Side-chain substitutions in an antibody against a Pseudomonas acyl carrier protein

The target is an acyl carrier protein from an unclassified Pseudomonas: MDREGVTQRVLDALGIILVDKSHIRDNATFAEMLLDDDDVQMLLERLEETFGCQFPQRVRESARKRPDRVSVPVIVDLIMLMGRDLPGRRLRR

The starting antibody Fv, numbered sequentially along each chain, is: VH: EVQLQQSGAELVKPGASVKLSCKASGYTFTSNNIHWVKQRPGRGLEWIGRIYPGSGKTKYNLKFKSKATLTVDKPSSTAYMQLSSLTSEDSAVYYCARKDYDGNSSYLYWGQGTTLTVSS VL: QAVVTQESALTTSPGETVTLTCRSSTGAITTSNYANWVQEKPRHLFTGLIGGATKRVPGVPARFSGSLIGNKAALTITGAQTEDEAIYFCALRIDNQLVFGGGTKLTVL

This is the structural model for those sequences.
């Protein structure tokens, strides 16, 4: 799956999770889209299920504690990198 | 250590409003939702809503949306719940709880509760 | 409106193993429900025990464990003690809200 496809699936997941969808953009930070820590937990869980991956703990903590520094492109980049870590190995931390 | 220190018991008259407080310490106040929970004898626990101190974003149980207003004061690391148009049905113990995370898991740290008595 | 159901009361004895259960009206409980177990002792003393269905809150005695069994969340007390006499609530995330069960009153005789 190419970057555009991954991006669209991330946007789709955000559209399911957020009641107010008006701030969803393919270049927005989690803060700009008004995610709280529960929204971040739900989003990352859904993306892990969708892509068959597991985000490192440092990423999870950063997304919750600094949603102003984690964006759609950052998450897409991480998903693309974890998908390239074959066979079956995953980036840790 | 994480602590949630709630304000003391309140005795108020019907029709009034009250503002309950929950002072947080031992963690970064802005990074975790504060949840509010109502307990009446024999009625179990009811989730009222949550507030994210980082943005002020709230989510309410629809049952409480016209009753409760959640706010925060970042400088004092204090969350507030205002209850309006009080009736005897609002007599309860009210808790704040902070959600925290361990990997893919989450758990709650509870305040000690505030007893509200609404009596004429 | 989601309903979370628990046994209303259970009785056990010191040293015995007892299991409390939690069921959701919306379907099987999964890791996405982040099941929490909370103990209430007299004078409104609330202590979190388990989060994310299986993870003990730091400082909670090892005799408390949590699991997902079948469609339910379970709290097991291995070697119950008299001080474990309390009311136990489960809480689930359902539709981005926190939903509590009715509580199980555990008696230790």
């Amino acid at each position: 799956m190419d970057r555009e496809g991954v991006t669209q699936r991330v946007l789709d997941a955000l559209g399911i999770i957020l009641v107010d969808k008006s701030h969803i953009r393919d270049n927005a930070t989690f803060a700009e889209m008004l995610l709280d820590d529960d929204d971040v937990q739900m989003l990352l869980e859904r993306l892990e299920e969708t892509f068959g991956c597991q985000f490192p703990q440092r990423v999870r903590e950063s997304a919750r504690k600094r949603p102003d520094r984690v964006s759609v492109p950052v998450i897409v980049d991480l998903i693309m990198l974890m998908g390239r870590d074959l066979p079956g190995r995953r980036l840790r931390r | 250590e994480v602590q949630l220190q709630q304000s003391g018991a309140e005795l108020v008259k019907p029709g009034a409003s009250v503002k309950l407080s929950c002072k947080a310490s031992g963690y970064t106040f802005t990074s975790n939702n504060i949840h509010w929970v109502k307990q009446r004898p024999g009625r179990g626990l009811e989730w009222i809503g949550r507030i994210y101190p980082g943005s002020g974003k709230t989510k309410y149980n629809l049952k409480f949306k016209s009753k409760a207003t959640l706010t925060v004061d970042k400088p004092s690391s204090t969350a507030y719940m205002q209850l309006s148009s009080l009736t005897s049905e609002d007599s309860a113990v009210y808790y704040c709880a902070r959600k925290d995370y361990d990997g893919n898991s989450s758990y709650l740290y509870w305040g000690q509760g505030t007893t509200l008595t609404v009596s004429s | 409106q989601a309903v979370v159901t628990q046994e209303s009361a259970l009785t056990t004895s010191p040293g015995e193993t007892v299991t409390l259960t939690c069921r959701s009206s919306t379907g099987a409980i999964t890791t996405s429900n982040y099941a929490n177990w909370v103990q209430e002792k007299p004078r409104h003393l609330f202590t979190g025990l388990i989060g994310g269905a299986t993870k003990r809150v730091p400082g909670v005695p090892a005799r408390f464990s949590g699991s997902l069994i079948g469609n339910k969340a379970a709290l097991t007390i291995t070697g119950a003690q008299t001080e474990d006499e309390a009311i136990y609530f489960c809480a689930l995330r359902i539709d981005n809200q926190l939903v509590f069960g009715g509580g199980t009153k555990l008696t230790v005789l």

All structures and binding changes here are computed predictions, not laboratory measurements.

The first mutant carries light-chain S32->F in CDR-L1, which according to the structural model leaves binding about the same. The serine only grazes target E45, whereas phenylalanine lies against target E45, R46 and E49. Meanwhile light-chain R93 loses its salt bridge to target E45 and contacts target D38 instead, so gains and losses may cancel. The starting design remains the current lead.

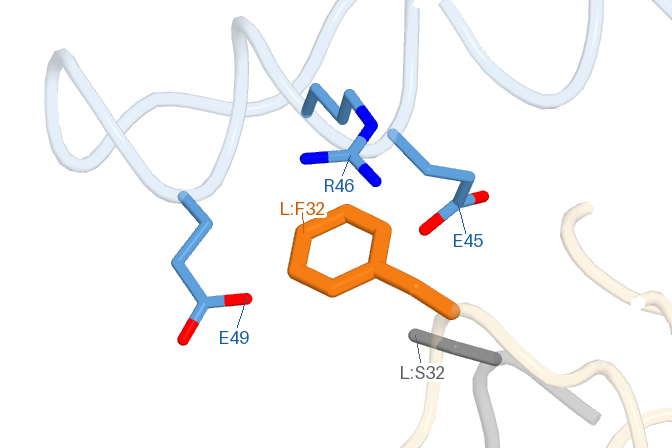
Light-chain S32->F beside target E45, R46 and E49, with the old side chain gray, the new one orange and target residues blue. Here and below, any dashes link polar atoms that lie close in one sampled model; the description keeps to bonds found in a majority of the models.

The heavy-chain Y52->L form, altered in CDR-H2, is predicted to perform far worse than the current lead. Tyrosine rests against target D36 and D37, but with leucine the model finds no reliable binding arrangement. A branched aliphatic group may be a poor replacement for a flat ring on this polar surface. Tyrosine stays.

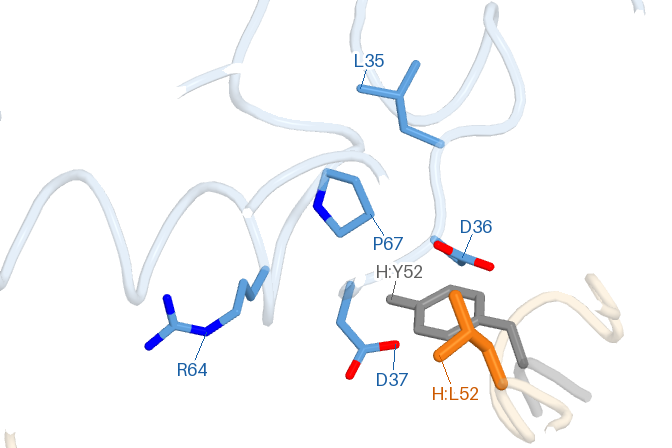
Heavy-chain Y52->L, laid onto the earlier design's pose, near target D36, D37 and R64.

For the heavy-chain N33->K mutant, in CDR-H1, predicted binding deteriorates. Asparagine hydrogen-bonds to target D36, D37 and D38, and lysine forms salt bridges with all three. However, the antibody shifts, and heavy-chain R50 loses its own salt bridges to target D36 and D38. The longer cation seems to displace an existing partner of these aspartates, and it is not kept.

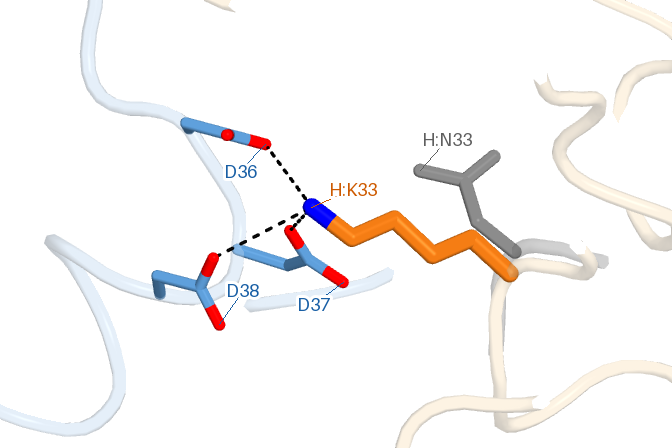
Heavy-chain N33->K at target D36, D37 and D38, with the old binder laid onto the new pose.

According to the model, heavy-chain Y101->L in CDR-H3 greatly decreases binding. The tyrosine hydrogen-bonds to target D37 and packs against target D37, Q41 and R64. Leucine has neither its hydroxyl nor its broad face, which may explain why no dependable complex emerges. The current lead is unchanged.

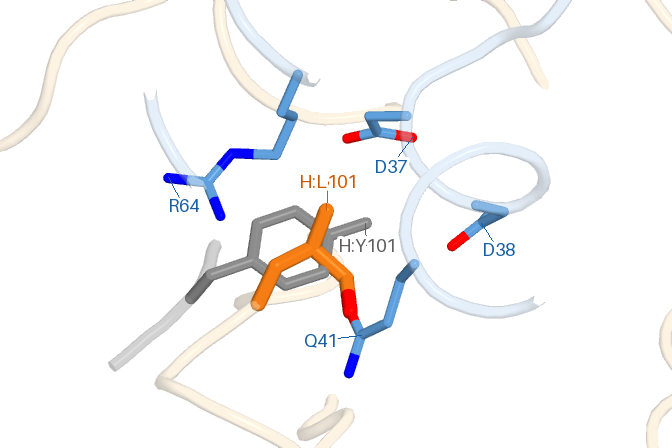
Heavy-chain Y101->L among target D37, D38, Q41 and R64.

A mutant combining heavy-chain N104->H in CDR-H3 with light-chain N96->V in CDR-L3 is predicted to perform better than the current lead. Histidine keeps the asparagine's hydrogen bond to target R60, packs against that residue and adds a hydrogen bond to target E48. Valine gives up a hydrogen bond to target D39 and packing on target M42, making no lasting contact. The histidine looks the likelier contributor, but this mutant alone cannot separate the two. Both enter the current lead.

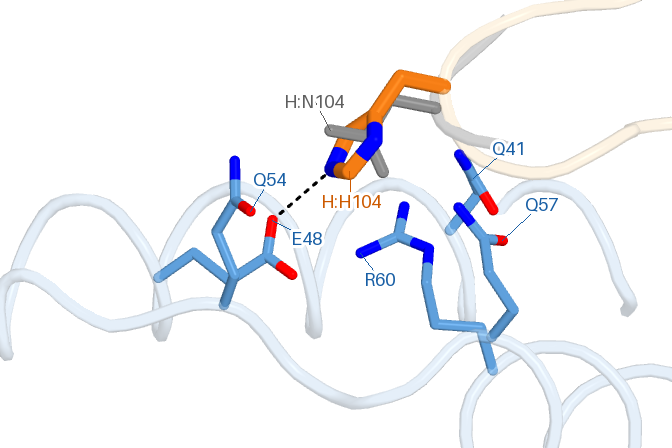
Heavy-chain N104->H near target E48, Q57 and R60.

With heavy-chain G54->Y in CDR-H2, binding is expected to improve. Glycine makes no steady contact, while tyrosine lays its ring on target P67 and hydrogen-bonds to target D68. Aromatic rings pack well against proline, and this added surface apparently outweighs the loss of the hydrogen bonds between heavy-chain N33 and target D37. This mutant becomes the current lead.

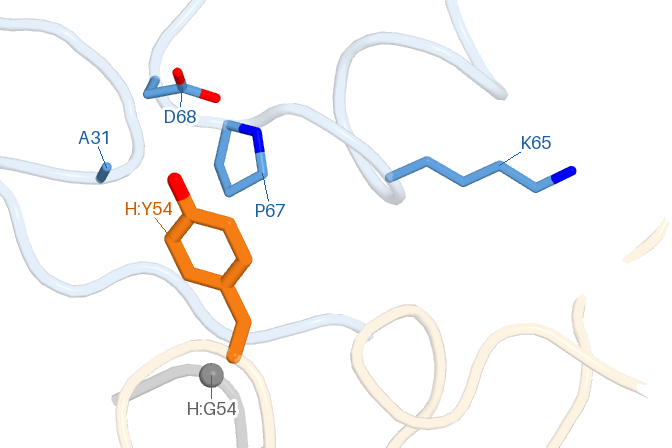
Heavy-chain G54->Y beside target K65, P67 and D68.

In the model, heavy-chain R50->E in CDR-H2 decreases binding. Arginine forms salt bridges with target D36, D38 and D39, whereas glutamate puts a negative charge close to target D36, D37 and D38. Repulsion is the likely cause, and a new salt bridge from heavy-chain K59 to target D36 does not make up for it. Arginine is retained.

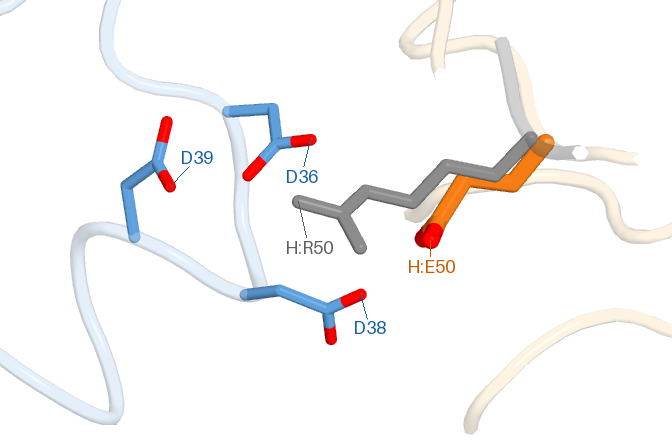
Heavy-chain R50->E facing target D36, D38 and D39.

The heavy-chain H104->N form, which restores the original residue, is predicted to perform far worse than the current lead. The hydrogen bond to target E48 disappears, and asparagine only brushes target Q57 and R60. The backbone of neighbouring heavy-chain G103 also loses its bond to target Q41. This single reversion shows that histidine matters to the prediction in its own right, and it stays.

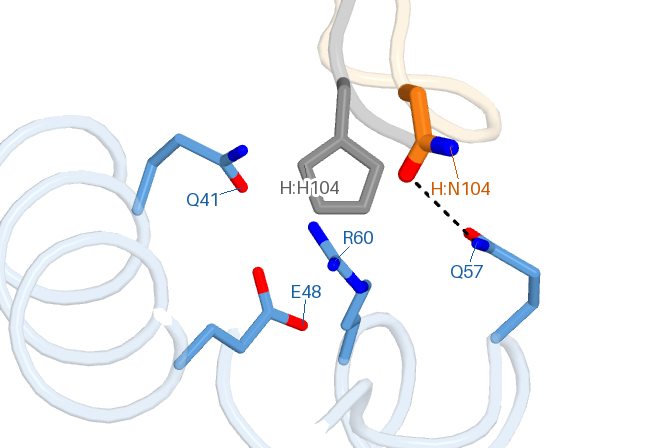
Heavy-chain H104->N near target Q41, E48, Q57 and R60.

For the heavy-chain Y101->R mutant, computed binding deteriorates sharply. In the current lead, tyrosine packs against target D37, D38, Q41 and R64, hydrogen-bonds to D38 and bonds to R64 through its own backbone. Arginine keeps only the packing on target Q41 and brings its positive charge near target R64. Lost packing and repulsion probably both contribute, and the substitution is dropped.

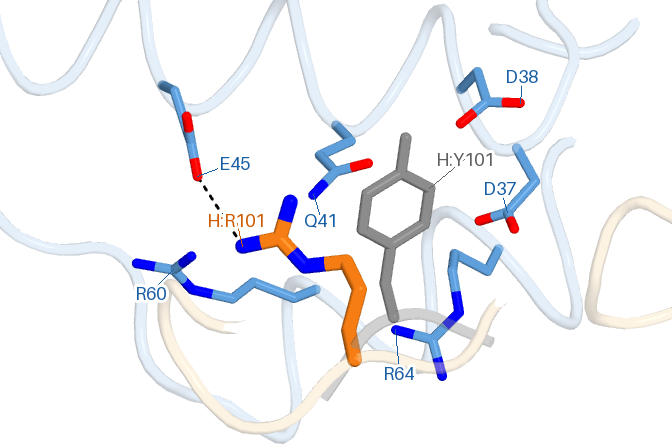
Heavy-chain Y101->R among target D37, D38, Q41 and R64.

Together, heavy-chain R50->Y and Y54->R greatly decrease binding according to the model, which cannot place the antibody with confidence. The first removes the charge that pairs with target D36, D38 and D39, and the second removes the ring that meets target P67 and D68. Either or both could be responsible, and neither is carried forward.

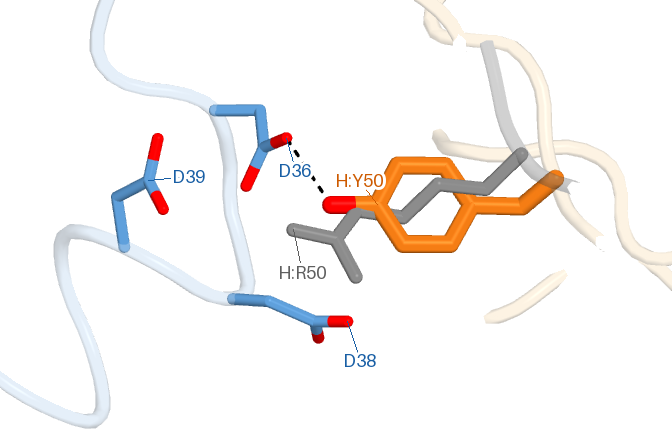
Heavy-chain R50->Y facing target D36, D38 and D39.

Against the target, the heavy-chain N33->S form is predicted to outperform the current lead. Here asparagine packs on target D36 and D37 and hydrogen-bonds to target D38. Serine instead bonds to target D37 through both its hydroxyl and its backbone. A small polar group seems to fit this spot more comfortably, even though heavy-chain R50 loses its salt bridge to target D39. The serine joins the current lead.

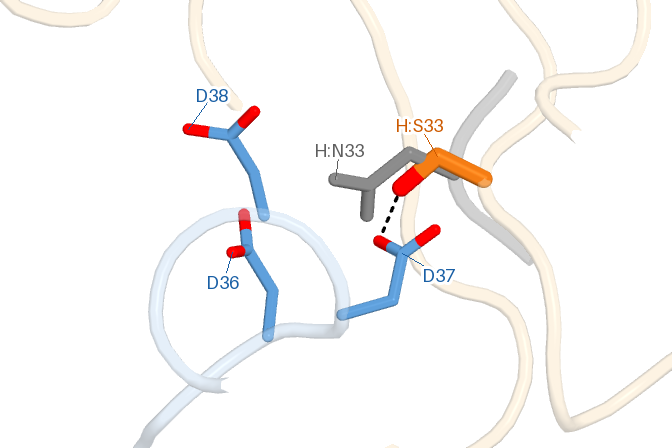
Heavy-chain N33->S beside target D36, D37 and D38.

With heavy-chain Y52->D, predicted binding deteriorates markedly. The tyrosine now hydrogen-bonds to the backbone of target R64 as well as packing on target D36 and D37. Aspartate retains only the contact with target D36. It is probably too short to span the site, and its charge is unlikely to suit the acidic surroundings. Tyrosine is kept.

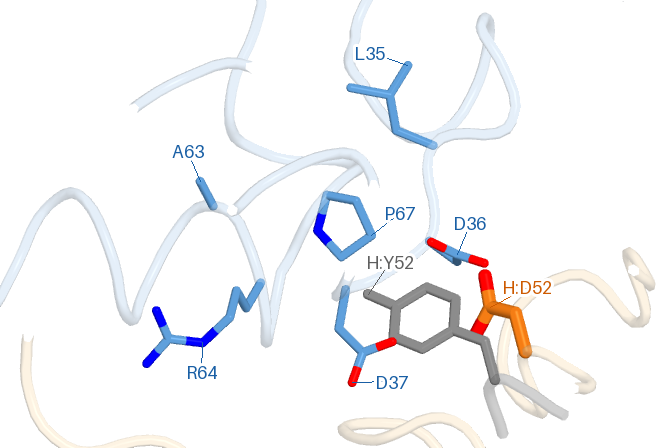
Heavy-chain Y52->D near target D36, D37 and R64.

According to the model, heavy-chain N32->S in CDR-H1 increases binding. Both residues make only marginal contact with target D37, and elsewhere a little packing is lost, including that of heavy-chain H104 on target E45. The contacts do not explain the gain. The mutant becomes the current lead.

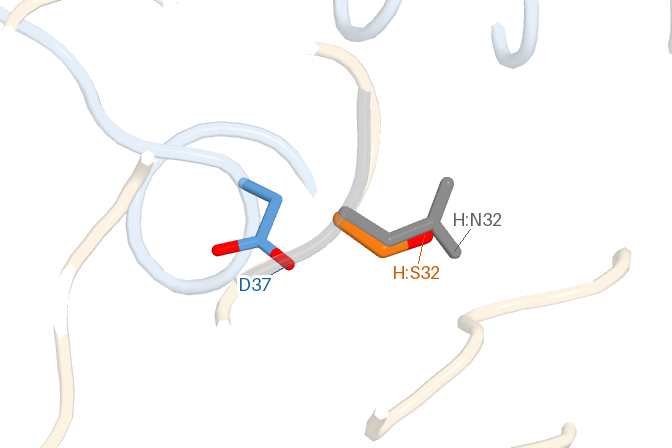
Heavy-chain N32->S near target D37.

Tested again in this background, the heavy-chain Y52->L form is predicted to perform far worse than the current lead. Without the ring on target D36 and D37 and the hydrogen bond to the backbone of target R64, the model again settles on no trustworthy complex. The substitutions accumulated so far have not made this tyrosine dispensable, and it remains.

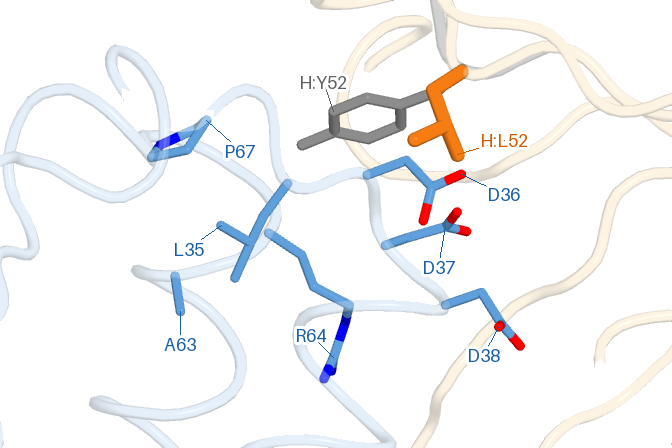
Heavy-chain Y52->L, laid onto the earlier design's pose, near target D36, D37, D38 and R64.

For the heavy-chain S33->R mutant, binding is expected to deteriorate severely. Serine's hydrogen bonds to target D37 give way to a complex too uncertain to interpret. Taken with the lysine result, this suggests that the position lacks room for a long cation, however acidic its surroundings. Serine stays.

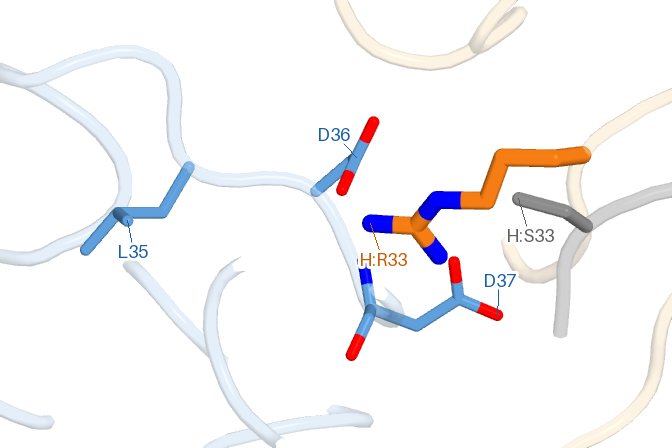
Heavy-chain S33->R beside target L35, D36 and D37.

In the model, heavy-chain Y101->N greatly decreases binding. Asparagine hydrogen-bonds to target D37 and D38 and still touches target Q41, but it loses the tyrosine's packing on target D37, D38 and R64. Light-chain Y34 also loses its hydrogen bond to target Q41 and its packing on target M42. New salt bridges form nearby, yet polar contacts apparently cannot replace the ring. The current lead stands.

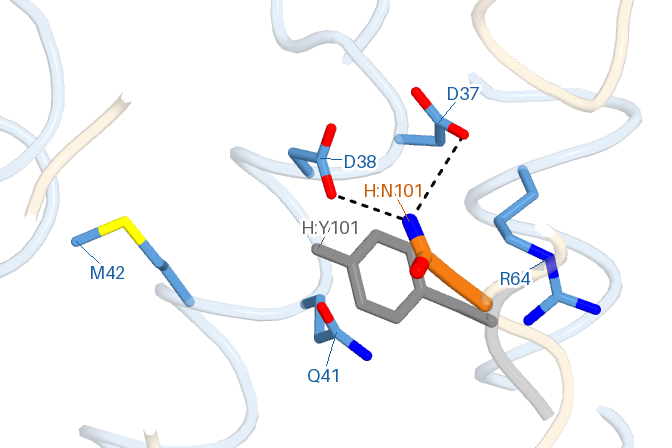
Heavy-chain Y101->N among target D37, D38, Q41, M42 and R64.

The best design overall carries heavy-chain N32->S, N33->S, G54->Y and N104->H, with light-chain N96->V. It has a confidently modelled interface and is predicted to bind far better than the starting antibody.

Its sequence is: VH: EVQLQQSGAELVKPGASVKLSCKASGYTFTSSSIHWVKQRPGRGLEWIGRIYPYSGKTKYNLKFKSKATLTVDKPSSTAYMQLSSLTSEDSAVYYCARKDYDGHSSYLYWGQGTTLTVSS VL: QAVVTQESALTTSPGETVTLTCRSSTGAITTSNYANWVQEKPRHLFTGLIGGATKRVPGVPARFSGSLIGNKAALTITGAQTEDEAIYFCALRIDVQLVFGGGTKLTVL

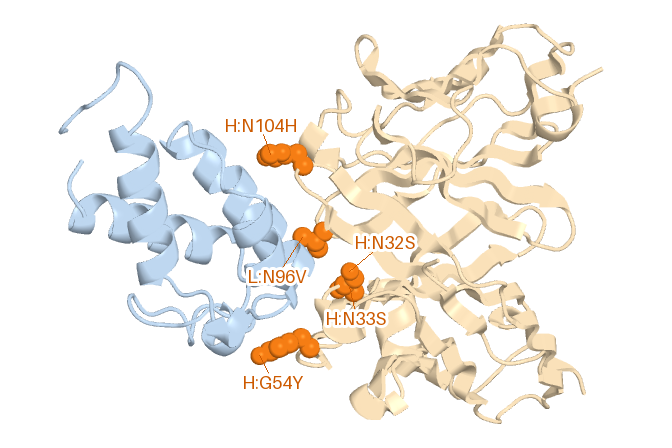
The whole final complex, with the target pale blue, the binder pale orange and side chains that differ from the start shown as orange spheres.

The predictions favor a binder that meets the acidic run from target D36 to D39 with well-placed positive charge and aromatic rings. Heavy-chain R50 supplies charge, accompanied by heavy-chain K57 and light-chain R93, while heavy-chain position 33 does best with a small hydrogen-bonding residue such as serine. Tyrosines at heavy-chain positions 52 and 101 bridge the aspartates and target R64, and every replacement tried at either fares far worse. Further out, the model prefers tyrosine at heavy-chain 54 against target P67 and D68, and histidine at heavy-chain 104 between target E48 and R60. Serine at heavy-chain 32 is favored for unclear reasons, and valine at light-chain 96 has no separately demonstrated benefit. The predictions argue against acidic residues facing the aspartates, long cations at heavy-chain 33, and trading the central tyrosines for aliphatic, charged or small polar side chains.